The target was an SMI1/KNR4 family protein from Bacillota.

Target sequence: MFEDLDKFIAENPEEVLVTGGWTDDKVSELEKQLGIAFREEVKIFMRKYGVLMGYGVEIAACGRNGYSRFVEATLRFRKNGLEKKYIVIEGDGELAYCLNNETGEIVNWGLDNLEVYPEAGSLESFVLAQLEEGKMNW

Starting minibinder sequence: MDELDELIGRLFGLFRDDDEANAELREVREAAEEVMKNLSPEERSEVSKEYGREALRVAREHIAKSRQ

Structure prediction before any mutation:
Amino acid sequence: MFEDLDKFIAENPEEVLVTGGWTDDKVSELEKQLGIAFREEVKIFMRKYGVLMGYGVEIAACGRNGYSRFVEATLRFRKNGLEKKYIVIEGDGELAYCLNNETGEIVNWGLDNLEVYPEAGSLESFVLAQLEEGKMNW
Amino acid sequence: MDELDELIGRLFGLFRDDDEANAELREVREAAEEVMKNLSPEERSEVSKEYGREALRVAREHIAKSRQ
């Protein structure tokens, strides 16, 4: 899983950082904090990559010192009405890019109109699209 | 400089418990600031990319050490 992302990382070694992943116990702790069981691809991303940075993109599934932007951002957006099935994987203070934990699809959700819009069919395609766009504009 | 500052700031968070890594990242930031203070916006953009790669190289080195 994530074969296309692995290829991108291997082809761009100076511009992309992956920290390496977290243990199963740490992933379970994050699941408890959000009160949901993560989809398999989310857990694999956390265990395999941890934090991914490159070309102005940061996907911070699991930080090295216990900090998870997925958890922090998800809880913050839930306070503003985001449904519990969504995991925030990237965004700013008003727009969240979310994984739908029930379907695996990526959507965007904004505080300006509280509507869900399709973004990508999978976590891998979303991350690749972000990285490819960042590289194109680099 | 803003993009480099953001990157290094995120790396400081990542290496919060690693004083050696953070000291090296501070050196990268300081070197970048010194070089950039006399540069045009276009030149700063290119130097920012160069120092961003150096910051990532430092990060990879310390990740590799922590796994041994």

All structures and outcomes described here were predicted by computation, and none was tested by experiment.

Checked in silico, the binder changes F15Y and L56V looked like a large downgrade. F15, on the first helix, had rested against target R64, and L56, on the third, against target E15 and L17. The variant could not be placed reliably on the target. A shorter valine may have fallen short of that loop, or the added hydroxyl may have fitted poorly. The starting design remained the running best.

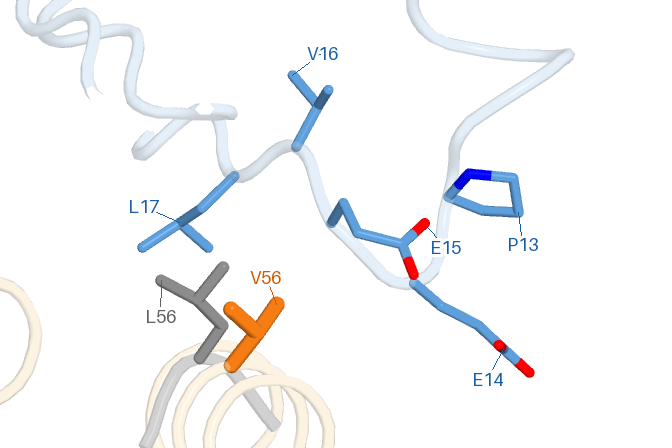
L56V beside target residues P13 to L17, with the old side chain in gray, the new one in orange and the target in blue. Dashes in these pictures mark polar contacts in a single prediction; the text goes by what most predictions agree on, which may be fewer bonds.

The reading on L11Y with R67I was a probable loss in affinity. In the first helix, Y11 kept the leucine's contact with target M53 and added target L17. In the third, isoleucine could not replace the hydrogen bond from R67 to the target's T19 backbone, and only grazed that residue. Binder L14 and R53 also shifted their packing. The lost bond was a plausible cause, and the pair was dropped.

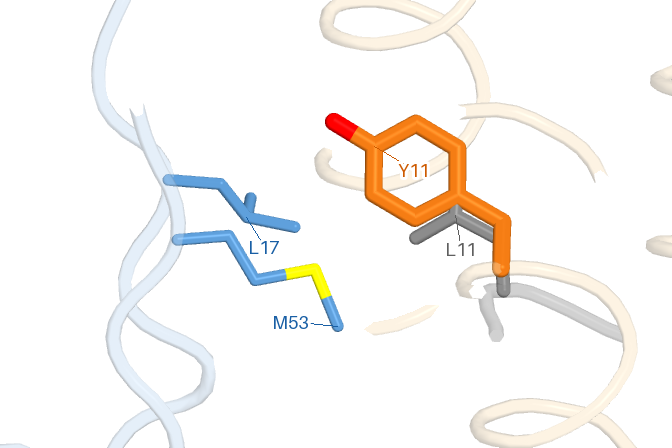
L11Y with target L17 and M53.

When R53I and A59N were made in the third helix, predicted recognition deteriorated sharply, leaving no dependable pose. Binder R53 had lain along target E14 and E15, forming a salt bridge with the latter, while A59 had fitted against target L17. The variant removed a complementary charge and put a polar amide beside a leucine, either of which could have hurt. It was discarded.

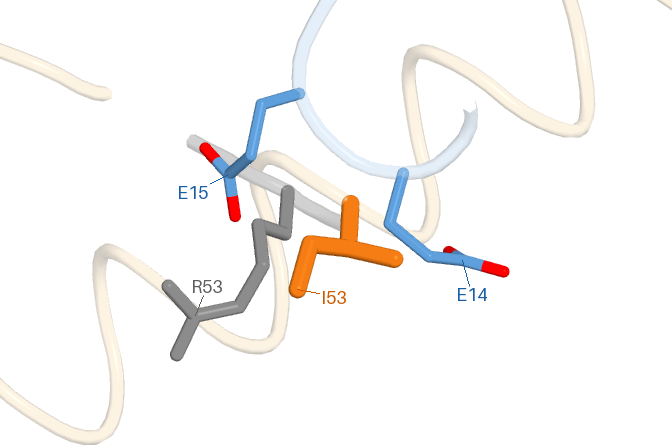
R53I with target E14 and E15.

For L7F with L56I, the predicted call was no real effect on binding. F7 reached from the first helix to target M53, where leucine had made no lasting contact, and I56 preserved the packing on target E15 and L17. Binder K49 gained a hydrogen bond to the target's W138 backbone. Why the additions brought no benefit was unclear, and the starting design was retained.

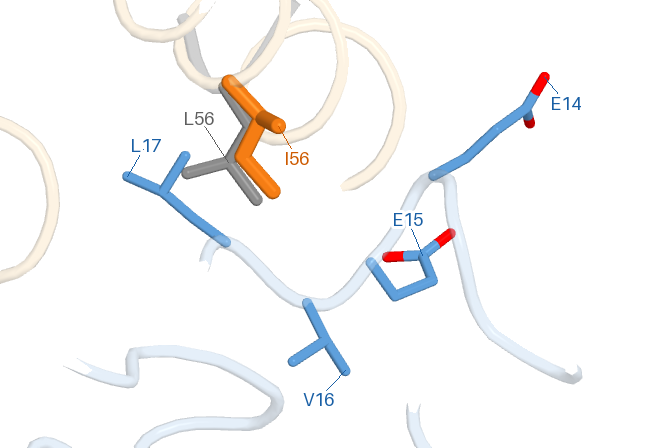
L56I with target residues E14 to L17.

With A59Q and R60A, the binder was expected to grip the target far worse. R60 had packed on target L17 and donated hydrogen bonds to the backbone of target P13, E14 and V16. Arginine suits such a loop because its guanidinium group can bridge neighboring carbonyls, which alanine cannot do. Glutamine might also have crowded L17. No convincing pose emerged, and neither change was kept.

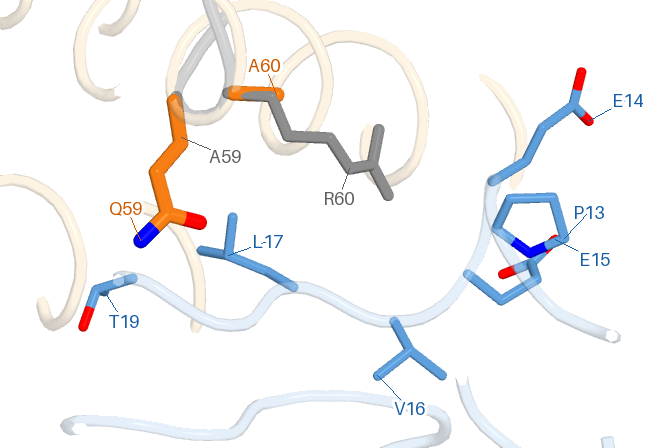
R60A and A59Q, laid onto the earlier design's pose, with target P13 to L17 and T19.

According to the structural model, R10K with L56Y increased binding. In the first helix, R10 had formed a salt bridge with target E58 but sat near the like charge of target R69. K10 packed on target E58 and M53, with neither charge interaction evident. Y56 retained target E15 and L17 and also reached M53. Reduced repulsion or broader nonpolar contact could have explained the gain, and this variant became the running best.

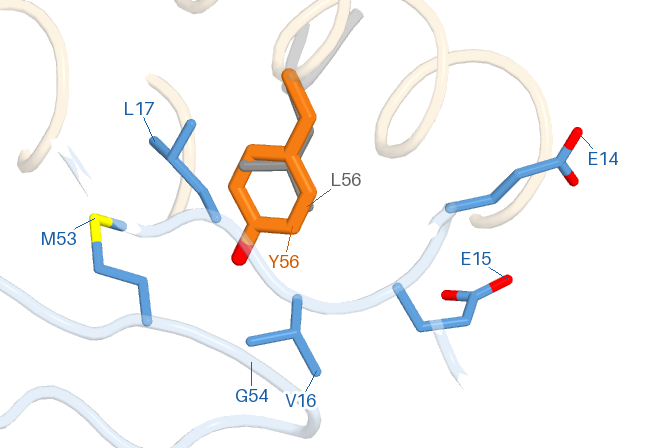
L56Y with target E14 to L17, M53 and G54.

In silico, K49Q with the reversion Y56L appeared to be a downgrade. Q49, on the third helix, still lay against target W138 but lacked a positive charge, which can be favorable near an aromatic ring or a chain's terminal carboxylate. Target M53 lost contact with both binder positions 56 and 10, and the packing around target L17 rearranged. The running best stood.

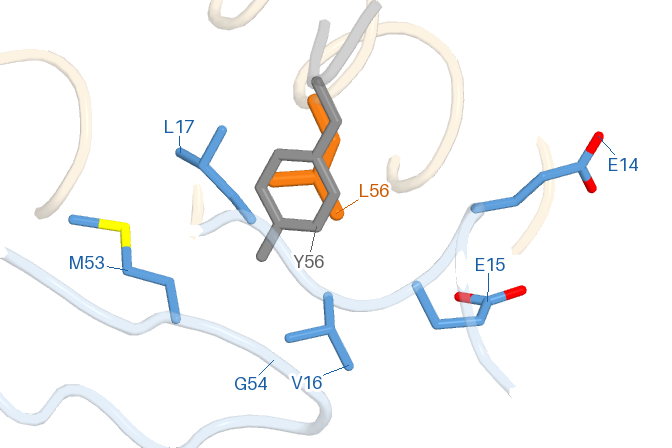
Y56L with target E14 to L17, M53 and G54.

Pairing Y56L with R67Q probably made no real difference to predicted affinity. Position 56 again lost target M53, although binder L14 now touched it. R67 had bonded to the backbone of target T19, G20 and G21, and glutamine kept only the T19 bond. This suggested that tyrosine was dispensable and that K49Q had contributed to the preceding loss, though compensation could not be excluded. The variant was not adopted.

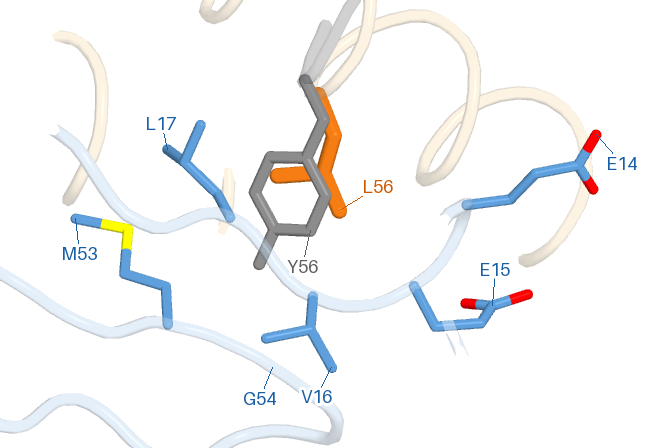
Y56L, from the variant containing R67Q, with target E14 to L17, M53 and G54.

Once K10F and K49R were introduced, modelled recognition fell steeply. F10 spread over target V51, M53, A60 and Y67 but left target E58, while R49 stayed against target W138. Binder G13 gained a backbone hydrogen bond to target N65. These contacts did not readily explain the loss, though a ring near E58 offered none of lysine's charge complementarity. Both lysines were retained.

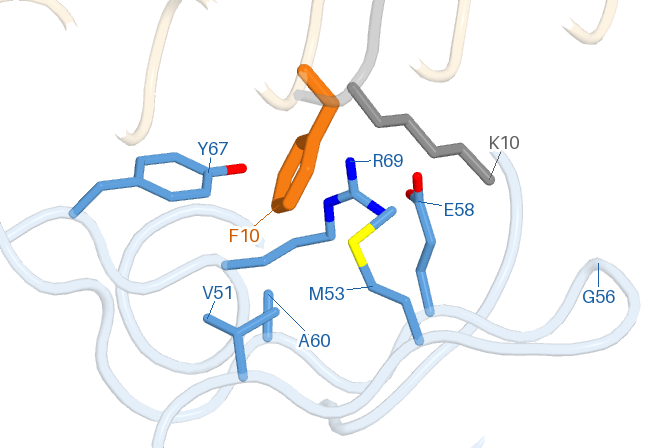
K10F with target V51, M53, E58, A60, Y67 and R69.

The prediction for S45R with Y56F was enhanced binding. Serine had made no stable contact, whereas the long R45 side chain reached from the third helix to hydrogen-bond with the target's N137 backbone. F56 kept target E15, L17 and M53 and added V16, so the tyrosine hydroxyl seemed unnecessary. Either change might have supplied the benefit, and both entered the running best.

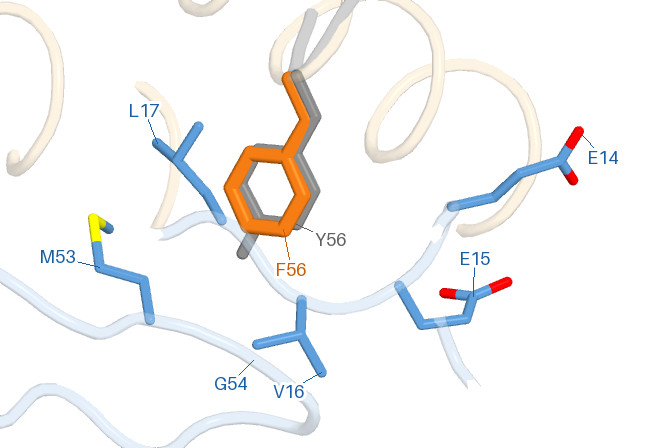
Y56F with target E14 to L17, M53 and G54.

Carrying R60V and R67T, the binder had a much weaker computed grip. The arginines had bonded to the target backbone, R60 at P13 and V16, and R67 at T19. V60 merely brushed target L17, and T67 made no consistent contact. A salt bridge that binder K10 had by then formed with target E58 also disappeared, as did binder L14's packing on target R64. Short side chains apparently could not secure these loops, and the arginines stayed.

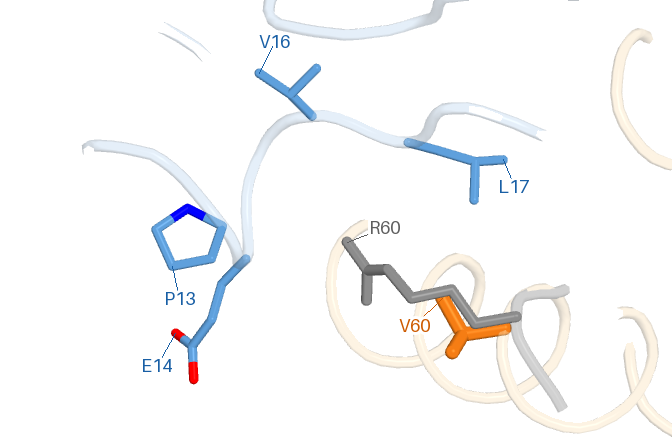
R60V with target P13, E14, V16 and L17.

The model indicated that L11F with R53E greatly decreased binding, and it gave no trustworthy pose. Binder L11 had packed on target M53, and binder R53 had paired with target E15. Glutamate at 53 would have faced the acidic E14 and E15, making repulsion a likely explanation, although the bulkier F11 might have contributed. The pair was set aside.

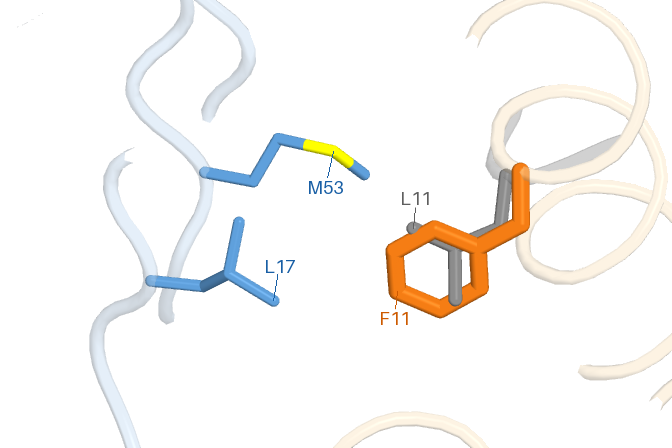
L11F with target L17 and M53.

Examined computationally, R16I with F56E looked like a severe downgrade, again without a credible pose. R16, in a binder loop, had only skimmed target N65, whereas F56 had covered target E15, V16, L17 and M53. A carboxylate on that largely nonpolar patch, next to E15, would probably have been costly to strip of water. The running best was unchanged.

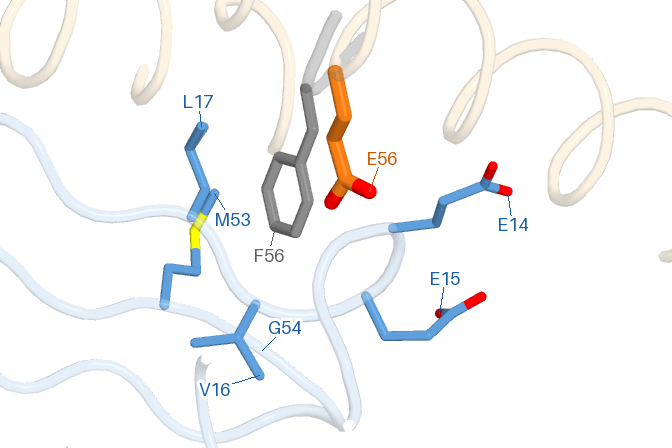
F56E with target E14 to L17, M53 and G54.

The assessment of R45H with I63M was a probable drop in affinity. The shorter histidine lost the bond to target N137 and scarcely met W138. M63, on the third helix, kept the isoleucine's contact with target T19 and added L17, but binder L14 left target R64, and binder R67 no longer packed on target G20. Lost reach at 45 or disturbed packing around 63 could have been responsible. Neither change was carried forward.

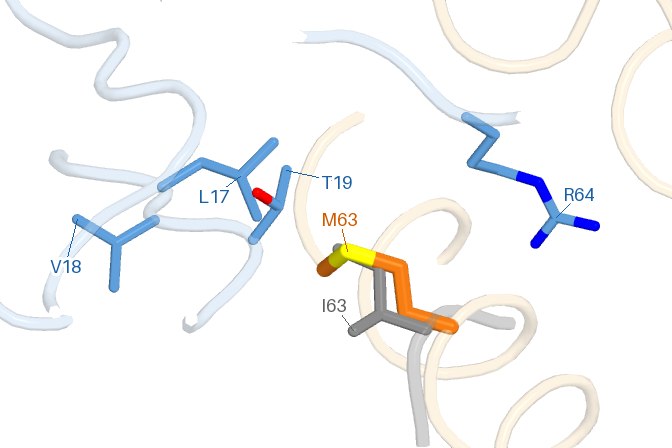
I63M with target L17, V18, T19 and R64.

After E3M and G52I were made, predicted recognition improved. Neither original residue had engaged the target persistently. M3 from the first helix and I52 from the third both packed on target W138, whose broad indole ring suits nonpolar partners. Replacing glycine might also have steadied the helix. This variant became the running best.

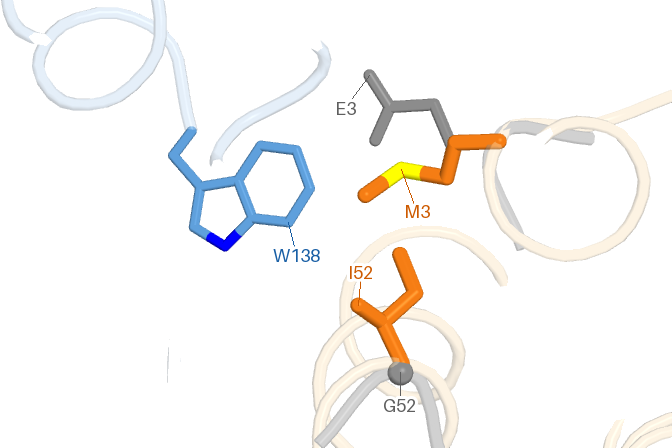
E3M and G52I with target W138.

For G13E with S66A, the computed verdict was essentially unaltered binding. E13, on the first helix, packed on target Y67, which glycine had hardly touched. A66, on the third, gave up the serine's hydrogen bond to target R64, while binder D17 gained one to target N65. The effects may have cancelled or each been small, and the variant was not kept.

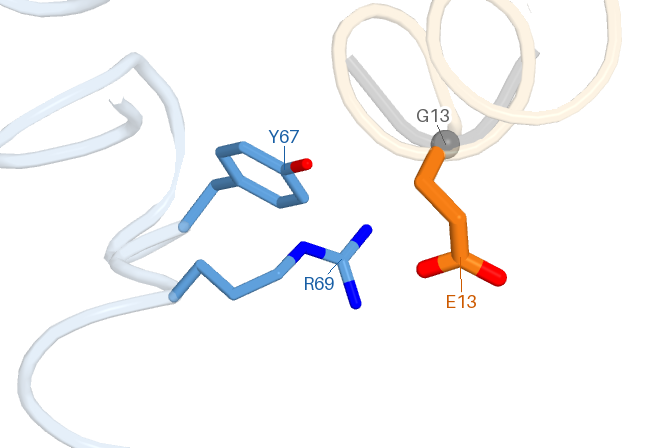
G13E with target Y67 and R69.

The best design overall therefore combined E3M, R10K, S45R, G52I and L56F. It was predicted to bind far better than the start, with a confidently modelled interface.

Final sequence: MDMLDELIGKLFGLFRDDDEANAELREVREAAEEVMKNLSPEERREVSKEYIREAFRVAREHIAKSRQ

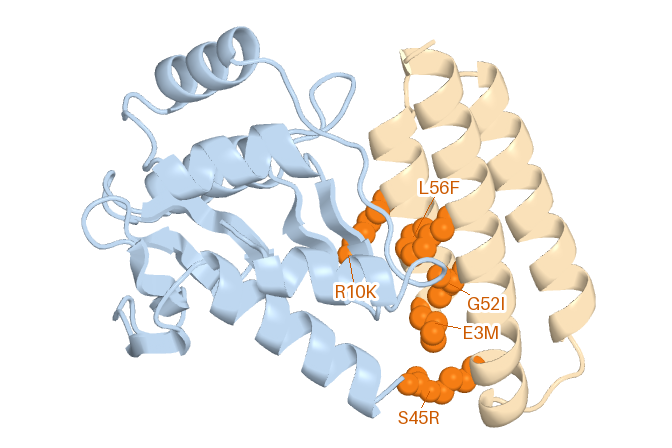
The final complex, with the target in pale blue, the binder in pale orange and side chains differing from the start as orange spheres.

Because changes always came in pairs, the preferences of individual positions remained inferences. The predictions favored a nonpolar center against target L17 and M53, built from binder L11, a small A59 and a large hydrophobic residue at 56, with phenylalanine in the best design. Binder L14, F15 and I63 extended this surface over target T19 and R64, while M3 and I52 supplied nonpolar partners for target W138.

Around that packing, the predictions favored long, positively charged binder side chains: K10 at target E58, R53 at target E15 and K49 at target W138, with R45, R60 and R67 bonding to exposed target backbone. Glutamine, still a hydrogen-bond donor, appeared tolerable at 67. They disfavored variants with acidic residues at 53 or 56, larger polar residues at 59, phenylalanine at 10, or short replacements for the backbone-binding arginines, even when new contacts formed.